# Reshaping an antibody Fv against a WYL domain-containing protein

Target, a WYL domain-containing protein from the Patescibacteria group: MYHNIHEPITVAGIYEHGRFRPIKFRWQQQLFTITQICSVHDFRDGSIHKRRFSVMAKDTVYLLEFNRQQEHWFLEELWVES

Starting Fv (heavy chain H: and light chain L:, each numbered sequentially, with target residues left unprefixed): VH: EVQLQESGPGLAKPSQTLSLTCSVTGSSVTSRYWNWIRKFPGNKLEYMGYISYSGSTFYNPSLKSQISITRDTSKNHYYLQLNSVTTEDTATYYCARNSRRSFQPKVWGTGTTVTVSS VL: DIVLTQSPASLPVSLGQRATISCRASKSVSYSDINFIHWYQQKPGQPPKPLIYLNSKLFSGVPARFSGSGSGTDFTLNIHPVEEEDAATYYCQHSYSPLPTFGGGTKLEIK

Predicted starting complex, target first:
């Protein structure tokens, strides 16, 4: 089941050799531990460079979006398979 | 448990529109990413495109002017339409569902061979 | 577009030996330590069977004699020891960009 969210989130991770790897995110006051990064895609929204991470946490796939210029994160979508 | 099965005409003539059906059992076409991939006689694989759980599509840019991927959620089918085919479109066509853990075709149909010739 | 070049195209190998199949990408298919490369086995008359995802992770039911390694642009599939049922064509595939592409295939033959 697919859900369109578009909500700000907090993301924690590590930098390794100039690359950020998300490890956890907080959404609606819940903490989610990322168990796998399923895909990483860069794209542009006008002049704004963005990066999307498809990640797995608690058997749900979340689409996390990073604005590379403003350095803020949104949860765009989630998808639950029953 | 999850099964995909392609069906199509087997034979097409140049300039015709090729229409293929993927029949899906054991999973909903609204649950994941659903792909079309083809294998040419020389054993080269080509990714053609997908329809996502939301109904969004992505097409290989080399096919963008010819290809359409649609679905019928009530029948639990998804479709490939390829316009203006040539002999170069002769291939075995596969439908496939992506893995949940990777962006990769995982569960494949058995394939259907389409020959395009005069 | 990312091109995957497999080598060799044909690989004769004796039973019990090691088969090493190379896949080289025209651009990096890695993000951090995550490698978006996958491997398939295809036998005649069958669809591709997934073996390995994200470079090194085996799908359920795939024997431990299959392994993947590498990073960035250079990846390998190893089969050790090679068994008779391993005669097949092997493909690599990346999922790093919106357009996934496949390598040209490597035909493993038992001598």
């Amino acid at each position: 089941m697919y859900h369109n969210i578009h909500e700000p989130i907090t993301v924690a991770g590590i930098y390794e050799h100039g690359r950020f790897r998300p490890i956890k995110f907080r959404w609606q006051q819940q903490l989610f531990t990322i168990t796998q990064i399923c895909s990483v895609h860069d794209f542009r929204d006008g002049s704004i460079h963005k990066r999307r991470f498809s990640v797995m946490a608690k058997d749900t796939v979340y689409l996390l979006e990073f604005n590379r210029q403003q350095e803020h994160w949104f949860l765009e979508e989630l998808w639950v398979e029953s | 448990e999850v099964q995909l099965q392609e069906s199509g005409p087997g034979l097409a003539k140049p300039s015709q529109t090729l229409s293929l059906t993927c029949s899906v059992t054991g999973s909903s076409v609204t649950s994941r990413y659903w792909n079309w991939i083809r294998k040419f006689p020389g054993n080269k694989l080509e990714y053609m495109g997908y329809i996502s759980y939301s109904g969004s599509t992505f097409y290989n840019p080399s096919l963008k002017s010819q290809i359409s991927i649609t679905r019928d959620t009530s029948k639990n089918h998804y479709y490939l339409q390829l316009n203006s085919v040539t002999t170069e479109d002769t291939a075995t066509y596969y439908c496939a569902r992506n893995s949940r853990r990777s962006f990769q075709p995982k569960v494949w149909g058995t394939g259907t061979t389409v020959t395009v010739s005069s | 577009d990312i091109v995957l070049t497999q080598s060799p195209a044909s690989l004769p190998v004796s039973l019990g030996q090691r088969a090493t199949i190379s896949c080289r990408a025209s651009k990096s298919v890695s993000y951090s330590d995550i490698n978006f490369i996958h491997w398939y086995q295809q036998k005649p008359g069958q669809p591709p069977k997934p073996l390995i995802y994200l470079n090194s992770k085996l799908f359920s039911g795939v024997p431990a004699r299959f392994s993947g390694s590498g990073s960035g642009t250079d990846f390998t599939l190893n089969i050790h020891p090679v068994e008779e049922e391993d005669a097949a064509t092997y493909y690599c595939q990346h999922s790093y960009s919106p357009l996934p592409t496949f390598g040209g295939g490597t035909k493993l033959e038992i001598k």

All structures and binding effects here are computed, and none has been tested by experiment.

## The light chain and the surface around Phe20

What happens with L:Tyr31Glu and L:Pro98Glu? L:Tyr31 lies against the target's Arg19, Phe20, Val40, Arg51 and Phe53, and hydrogen-bonds to Arg51 and the Phe20 backbone. L:Pro98 has no lasting contact.

Prediction: The variant ranks far worse than the starting design, our baseline, and the model cannot place it reliably. Glutamate might seem suited to the arginines, but probably cannot replace a ring among hydrophobic side chains.

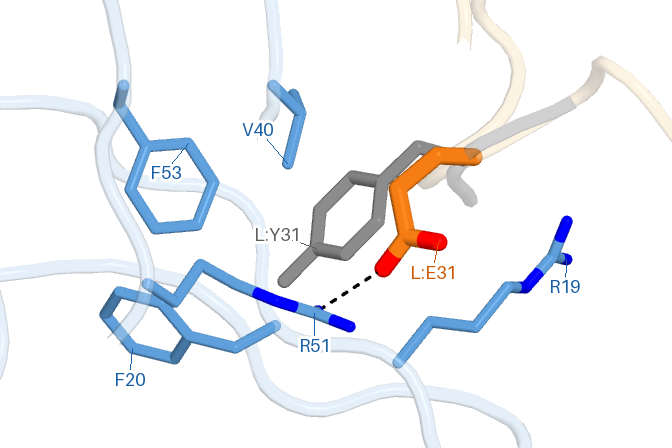
L:Tyr31Glu with Arg19, Phe20, Val40, Arg51 and Phe53, showing the old side chain in gray, the new in orange and target residues in blue. The close-ups each come from a single predicted structure, whose polar contacts are dashed; the discussion ignores those that don't recur across predictions.

How about the hydrophobic swaps L:Tyr31Val and L:Leu54Ile? The first replaces that same ring, and the second a leucine resting on Gln36.

Prediction: Binding is far less likely, by the model, and no dependable pose emerges. Valine lacks tyrosine's reach and hydroxyl, a plausible cause, though the isoleucine may contribute.

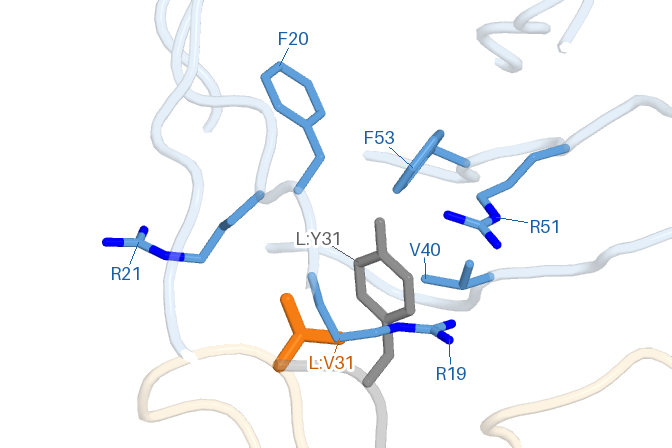
L:Tyr31Val with Arg19, Phe20, Arg21, Val40, Arg51 and Phe53.

What follows from H:Ser54Leu and L:Ile34Thr? The serine grazes Tyr2, while the isoleucine sits against Arg21 and Ile37.

Prediction: The ranking hardly moves, so the baseline stays. H:Leu54 finds no regular partner and L:Thr34 only brushes Ile37, while L:Ser32 settles against Arg21. The isoleucine's bulk appears dispensable.

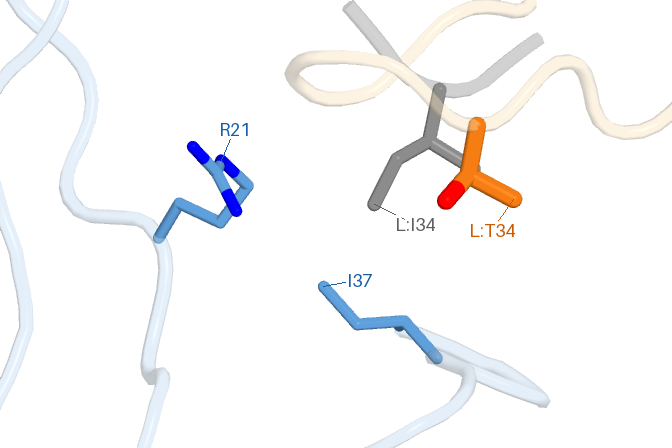
L:Ile34Thr with Arg21 and Ile37.

Suppose we combine L:Ser30Glu with L:Tyr31Arg? The serine's backbone hydrogen-bonds to Arg19, next to the tyrosine's patch around Phe20.

Prediction: Predicted affinity is far lower, with no trustworthy pose. Arginine is long, but it would bring positive charge close to Arg19 and Arg51 while giving up the ring's fit.

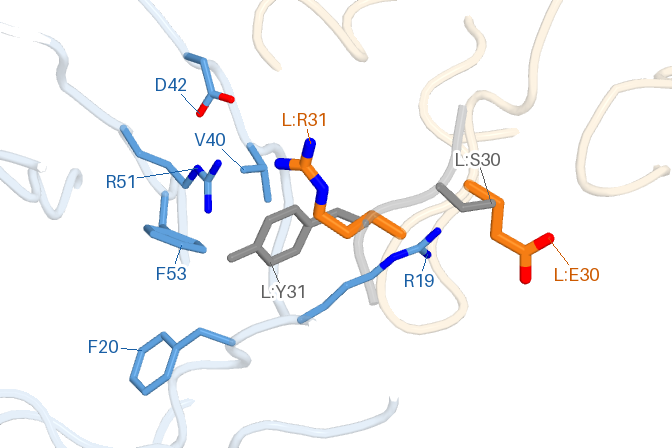
L:Tyr31Arg and L:Ser30Glu with Arg19, Phe20, Val40, Asp42, Arg51 and Phe53.

## The heavy-chain loops and their light-chain neighbors

What do H:Tyr53Leu and H:Phe103Trp do? The tyrosine leans on Tyr2 and hydrogen-bonds to Glu77, and the phenylalanine covers Ser39.

Prediction: The variant ranks level with the baseline and is set aside. H:Leu53 contacts Tyr2 and Glu77 without the hydrogen bond, and H:Trp103 extends from Ser39 to His41. Either both positions tolerate other bulky groups, or a gain offsets a loss.

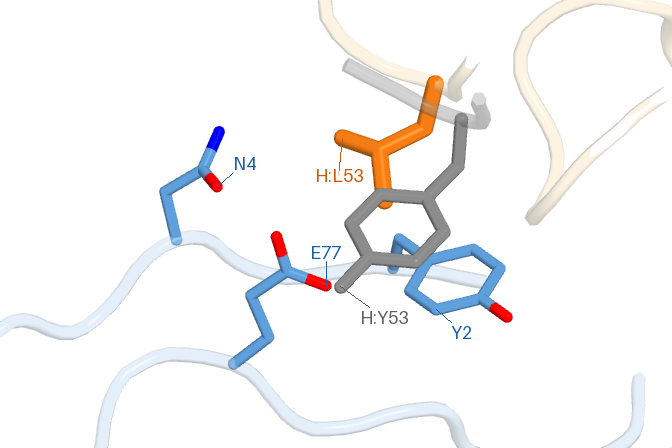
H:Tyr53Leu with Tyr2, Asn4 and Glu77, the old binder superimposed on the new pose.

What if H:Ser31Ile accompanies L:Ser30Glu? Both serines hydrogen-bond through the backbone, the heavy-chain one to Trp79 and the light-chain one to Arg19.

Prediction: Predicted affinity is essentially unchanged, and neither swap is kept. Both hydrogen bonds go: H:Ile31 meets Glu81, and L:Glu30 merely skims Arg19. L:Ser32 gains Arg21, but H:Arg100 loses its Glu81 salt bridge and H:Arg101 leaves Met56. Since L:Glu30 is tolerated here, L:Tyr31Arg probably caused the earlier drop.

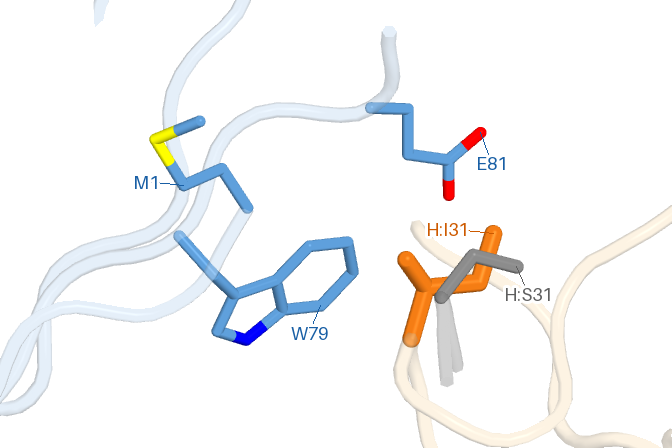
H:Ser31Ile with Met1, Trp79 and Glu81.

How does the Fv fare with H:Tyr53Asp and L:Leu54Asp? These replace the ring beside Tyr2 and Glu77 and the leucine on Gln36.

Prediction: It is predicted to bind far worse, and its placement is uncertain. Unlike leucine at H:53, aspartate offers little packing surface and may repel Glu77. The lost light-chain leucine could matter as well.

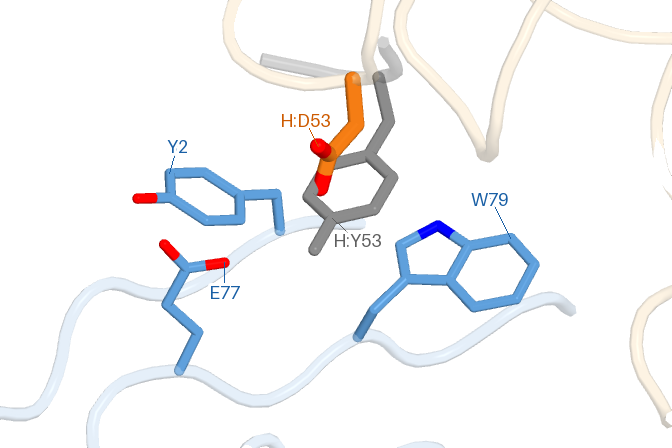
H:Tyr53Asp with Tyr2, Glu77 and Trp79, the variant superimposed on the baseline's pose.

And L:Tyr31Arg paired with L:Ser97Asn? The tyrosine occupies the Phe20 patch, whereas the serine just reaches His41.

Prediction: This ranks far worse, again without a reliable pose. A similar result with a different partner strengthens the case against arginine at L:31.

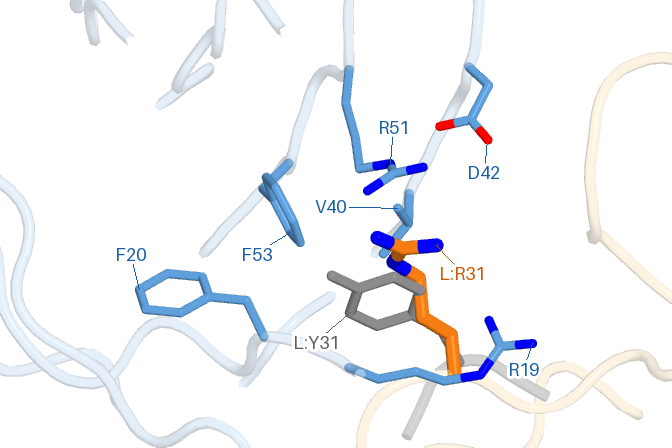
L:Tyr31Arg with Arg19, Phe20, Val40, Asp42, Arg51 and Phe53.

Where do H:Ser54Gly and H:Arg97Lys leave us? The serine touches Tyr2 lightly, and the arginine has no consistent target contact.

Prediction: The ranking is about the same, and the baseline holds. Neither new residue engages the target. With leucine and glycine both accommodated, H:54 seems to contribute little.

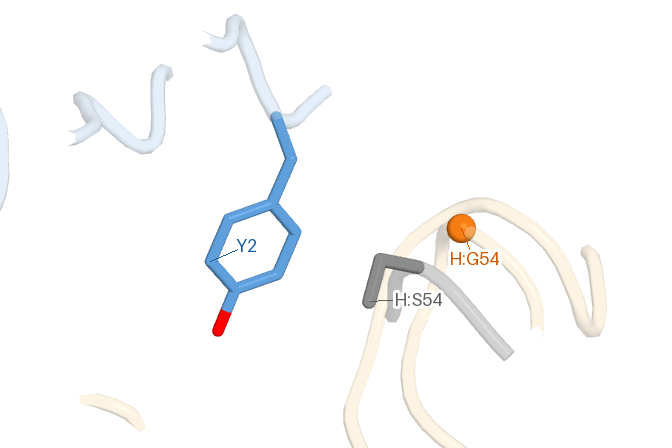
H:Ser54Gly with Tyr2.

What comes of H:Thr30Leu and L:Ser30Asp? The threonine has no steady partner, while the serine makes its backbone bond to Arg19.

Prediction: Modeled binding is much the same, so neither is adopted. H:Leu30 grazes Tyr2, and L:Ser32 again meets Arg21. L:Asp30 retains the Arg19 bond, which needs no particular side chain, and its charge brings no evident benefit.

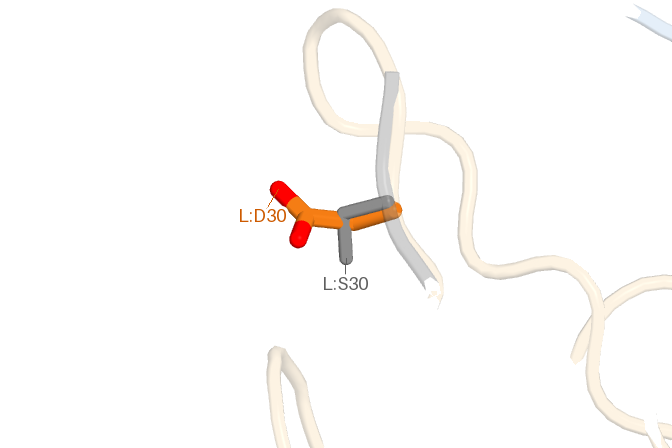
L:Ser30Asp, with no target residue near enough to be drawn.

What about two valines, H:Ser102Val and L:Tyr31Val? The serine brushes Cys38, and the tyrosine spans the patch from Arg19 to Phe53.

Prediction: The variant is far less likely to bind, by the model, which finds no convincing pose. Every variant lacking L:Tyr31 has behaved this way, implicating the missing ring and leaving the effect of H:Val102 unknown.

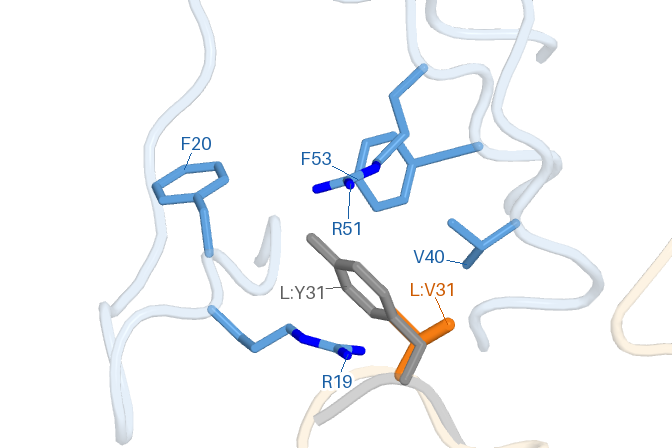
L:Tyr31Val with Arg19, Phe20, Val40, Arg51 and Phe53, the variant superimposed on the baseline's pose.

How do H:Ser31Asp and L:Ser97Gly compare? The first serine has the backbone bond to Trp79, and the second a faint contact with His41.

Prediction: The variant ranks better and becomes the baseline, carrying both swaps forward. H:Asp31 only skims Met1 and Trp79, and L:Gly97 makes no lasting contact. These contacts do not explain the gain, and neither swap can be credited alone.

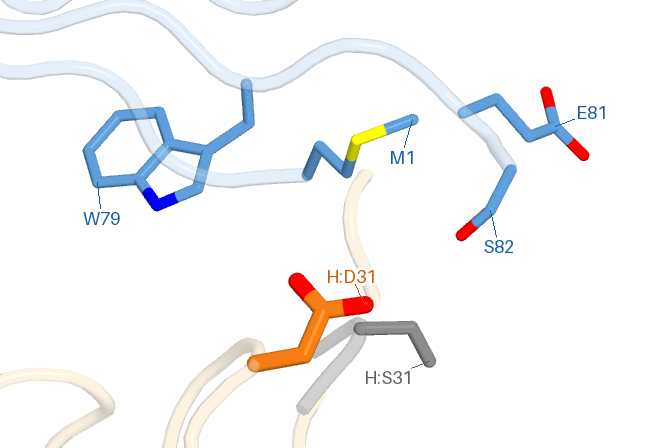
H:Ser31Asp with Met1, Trp79, Glu81 and Ser82.

## CDR-H3 and CDR-L1

What is the effect of H:Arg100Glu and L:Phe36Arg? In the new baseline, the arginine contacts Val61, forms a salt bridge with Glu81 and hydrogen-bonds to the Asp59 backbone. The phenylalanine rests on Ser39 and Val40.

Prediction: Predicted affinity falls sharply, and both swaps are dropped. H:Glu100 instead contacts Trp79 and Tyr2, hydrogen-bonding to the latter, while H:Asp31 and H:Tyr33 also engage Tyr2. L:Arg36 keeps only Ser39. Reversing a charge beside acidic residues and losing the Val40 contact probably outweigh these additions.

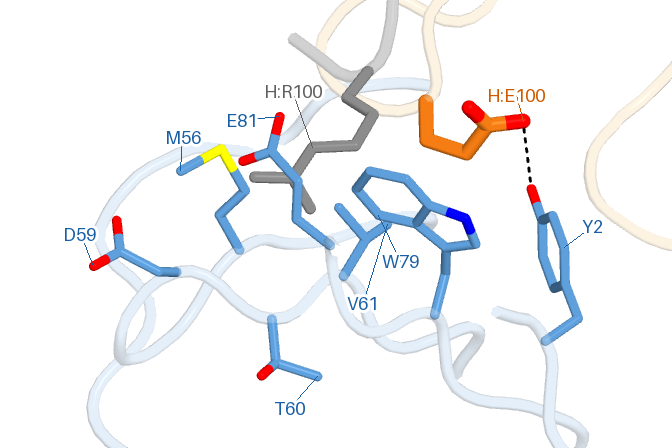
H:Arg100Glu with Tyr2, Met56, Asp59, Thr60, Val61, Trp79 and Glu81.

What might two threonines do, L:Ser32Thr and L:Ile34Thr? The serine lightly touches Glu16, Arg19 and Arg21, and the isoleucine now sits on Ile37.

Prediction: This variant is predicted to bind better and takes over as the baseline. L:Thr32 nestles against Arg19 and Arg21, L:Thr34 brushes Ile37, and L:Asp33 is no longer near the like-charged Glu16. Added packing and reduced repulsion may both help. The earlier variant with L:Ile34Thr was neutral, which points toward L:Thr32 without isolating it.

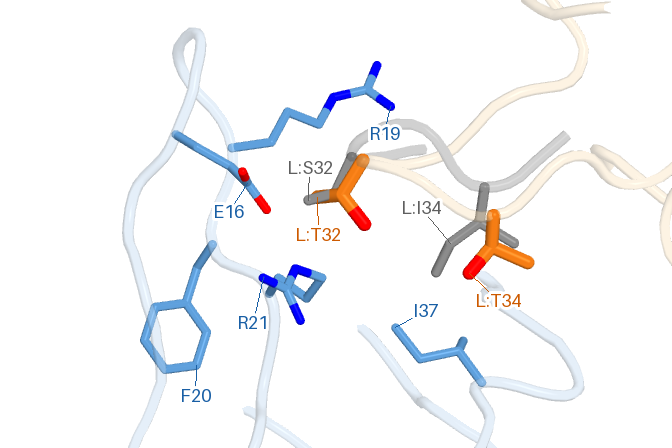
L:Ser32Thr and L:Ile34Thr with Glu16, Arg19, Phe20, Arg21 and Ile37.

How do L:Asp33Glu and L:Phe36Tyr play out? The aspartate forms a salt bridge with Arg21, and the phenylalanine lies on Ser39 and Val40.

Prediction: The variant ranks far worse, and the baseline stands. L:Glu33 keeps the bridge and adds packing on Arg21. L:Tyr36 hydrogen-bonds to the Ile37 backbone and contacts Cys38 and Ser39, but leaves Val40. Arginine here also lost Val40, suggesting that this contact matters, though the longer acid may share the blame.

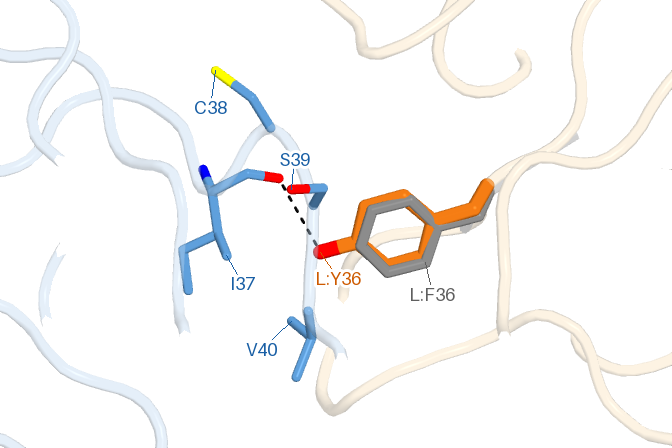
L:Phe36Tyr with Ile37, Cys38, Ser39 and Val40.

## What this target wants

The best design carries H:Ser31Asp, L:Ser32Thr, L:Ile34Thr and L:Ser97Gly, and ranks far better than the start. In its confidently modeled interface, H:Asp31 hydrogen-bonds to the Met1 backbone and L:Tyr96 to Arg19.

Final sequence: VH: EVQLQESGPGLAKPSQTLSLTCSVTGSSVTDRYWNWIRKFPGNKLEYMGYISYSGSTFYNPSLKSQISITRDTSKNHYYLQLNSVTTEDTATYYCARNSRRSFQPKVWGTGTTVTVSS VL: DIVLTQSPASLPVSLGQRATISCRASKSVSYTDTNFIHWYQQKPGQPPKPLIYLNSKLFSGVPARFSGSGSGTDFTLNIHPVEEEDAATYYCQHSYGPLPTFGGGTKLEIK

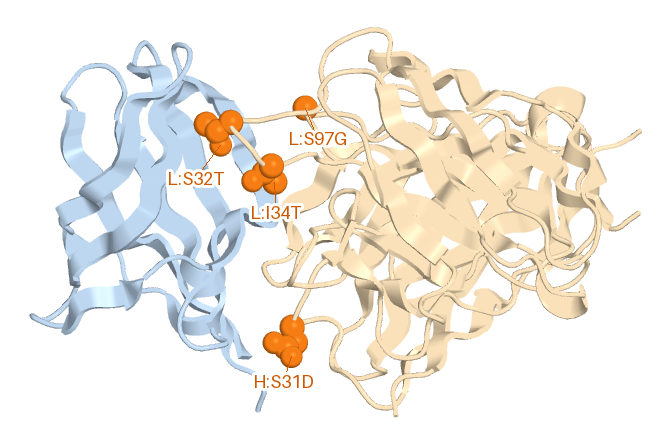
The final complex, with the target pale blue, the binder pale orange and the changed side chains as orange spheres.

The predictions most consistently favor tyrosine at L:31, where a ring and hydroxyl suit the mixed hydrophobic and polar patch around Phe20 and Arg51. Nearby, they favor phenylalanine at L:36 on Val40, aspartate at L:33 facing Arg21, and compact threonines at L:32 and L:34. Leucine at L:54 is safest left on Gln36.

On the heavy chain, they favor arginines at H:32 and H:100 facing Glu81, and a bulky, uncharged residue at H:53 against Tyr2. H:Arg101 on Gln36 and Met56 is untested, while H:103 accepts either large ring tried over Ser39. Aspartate at H:31 with glycine at L:97 is favored as a pair.

The model argues against replacing L:Tyr31, placing acids at H:53 or H:100, and trading the Val40 contact for polar groups, although each warning rests on paired swaps.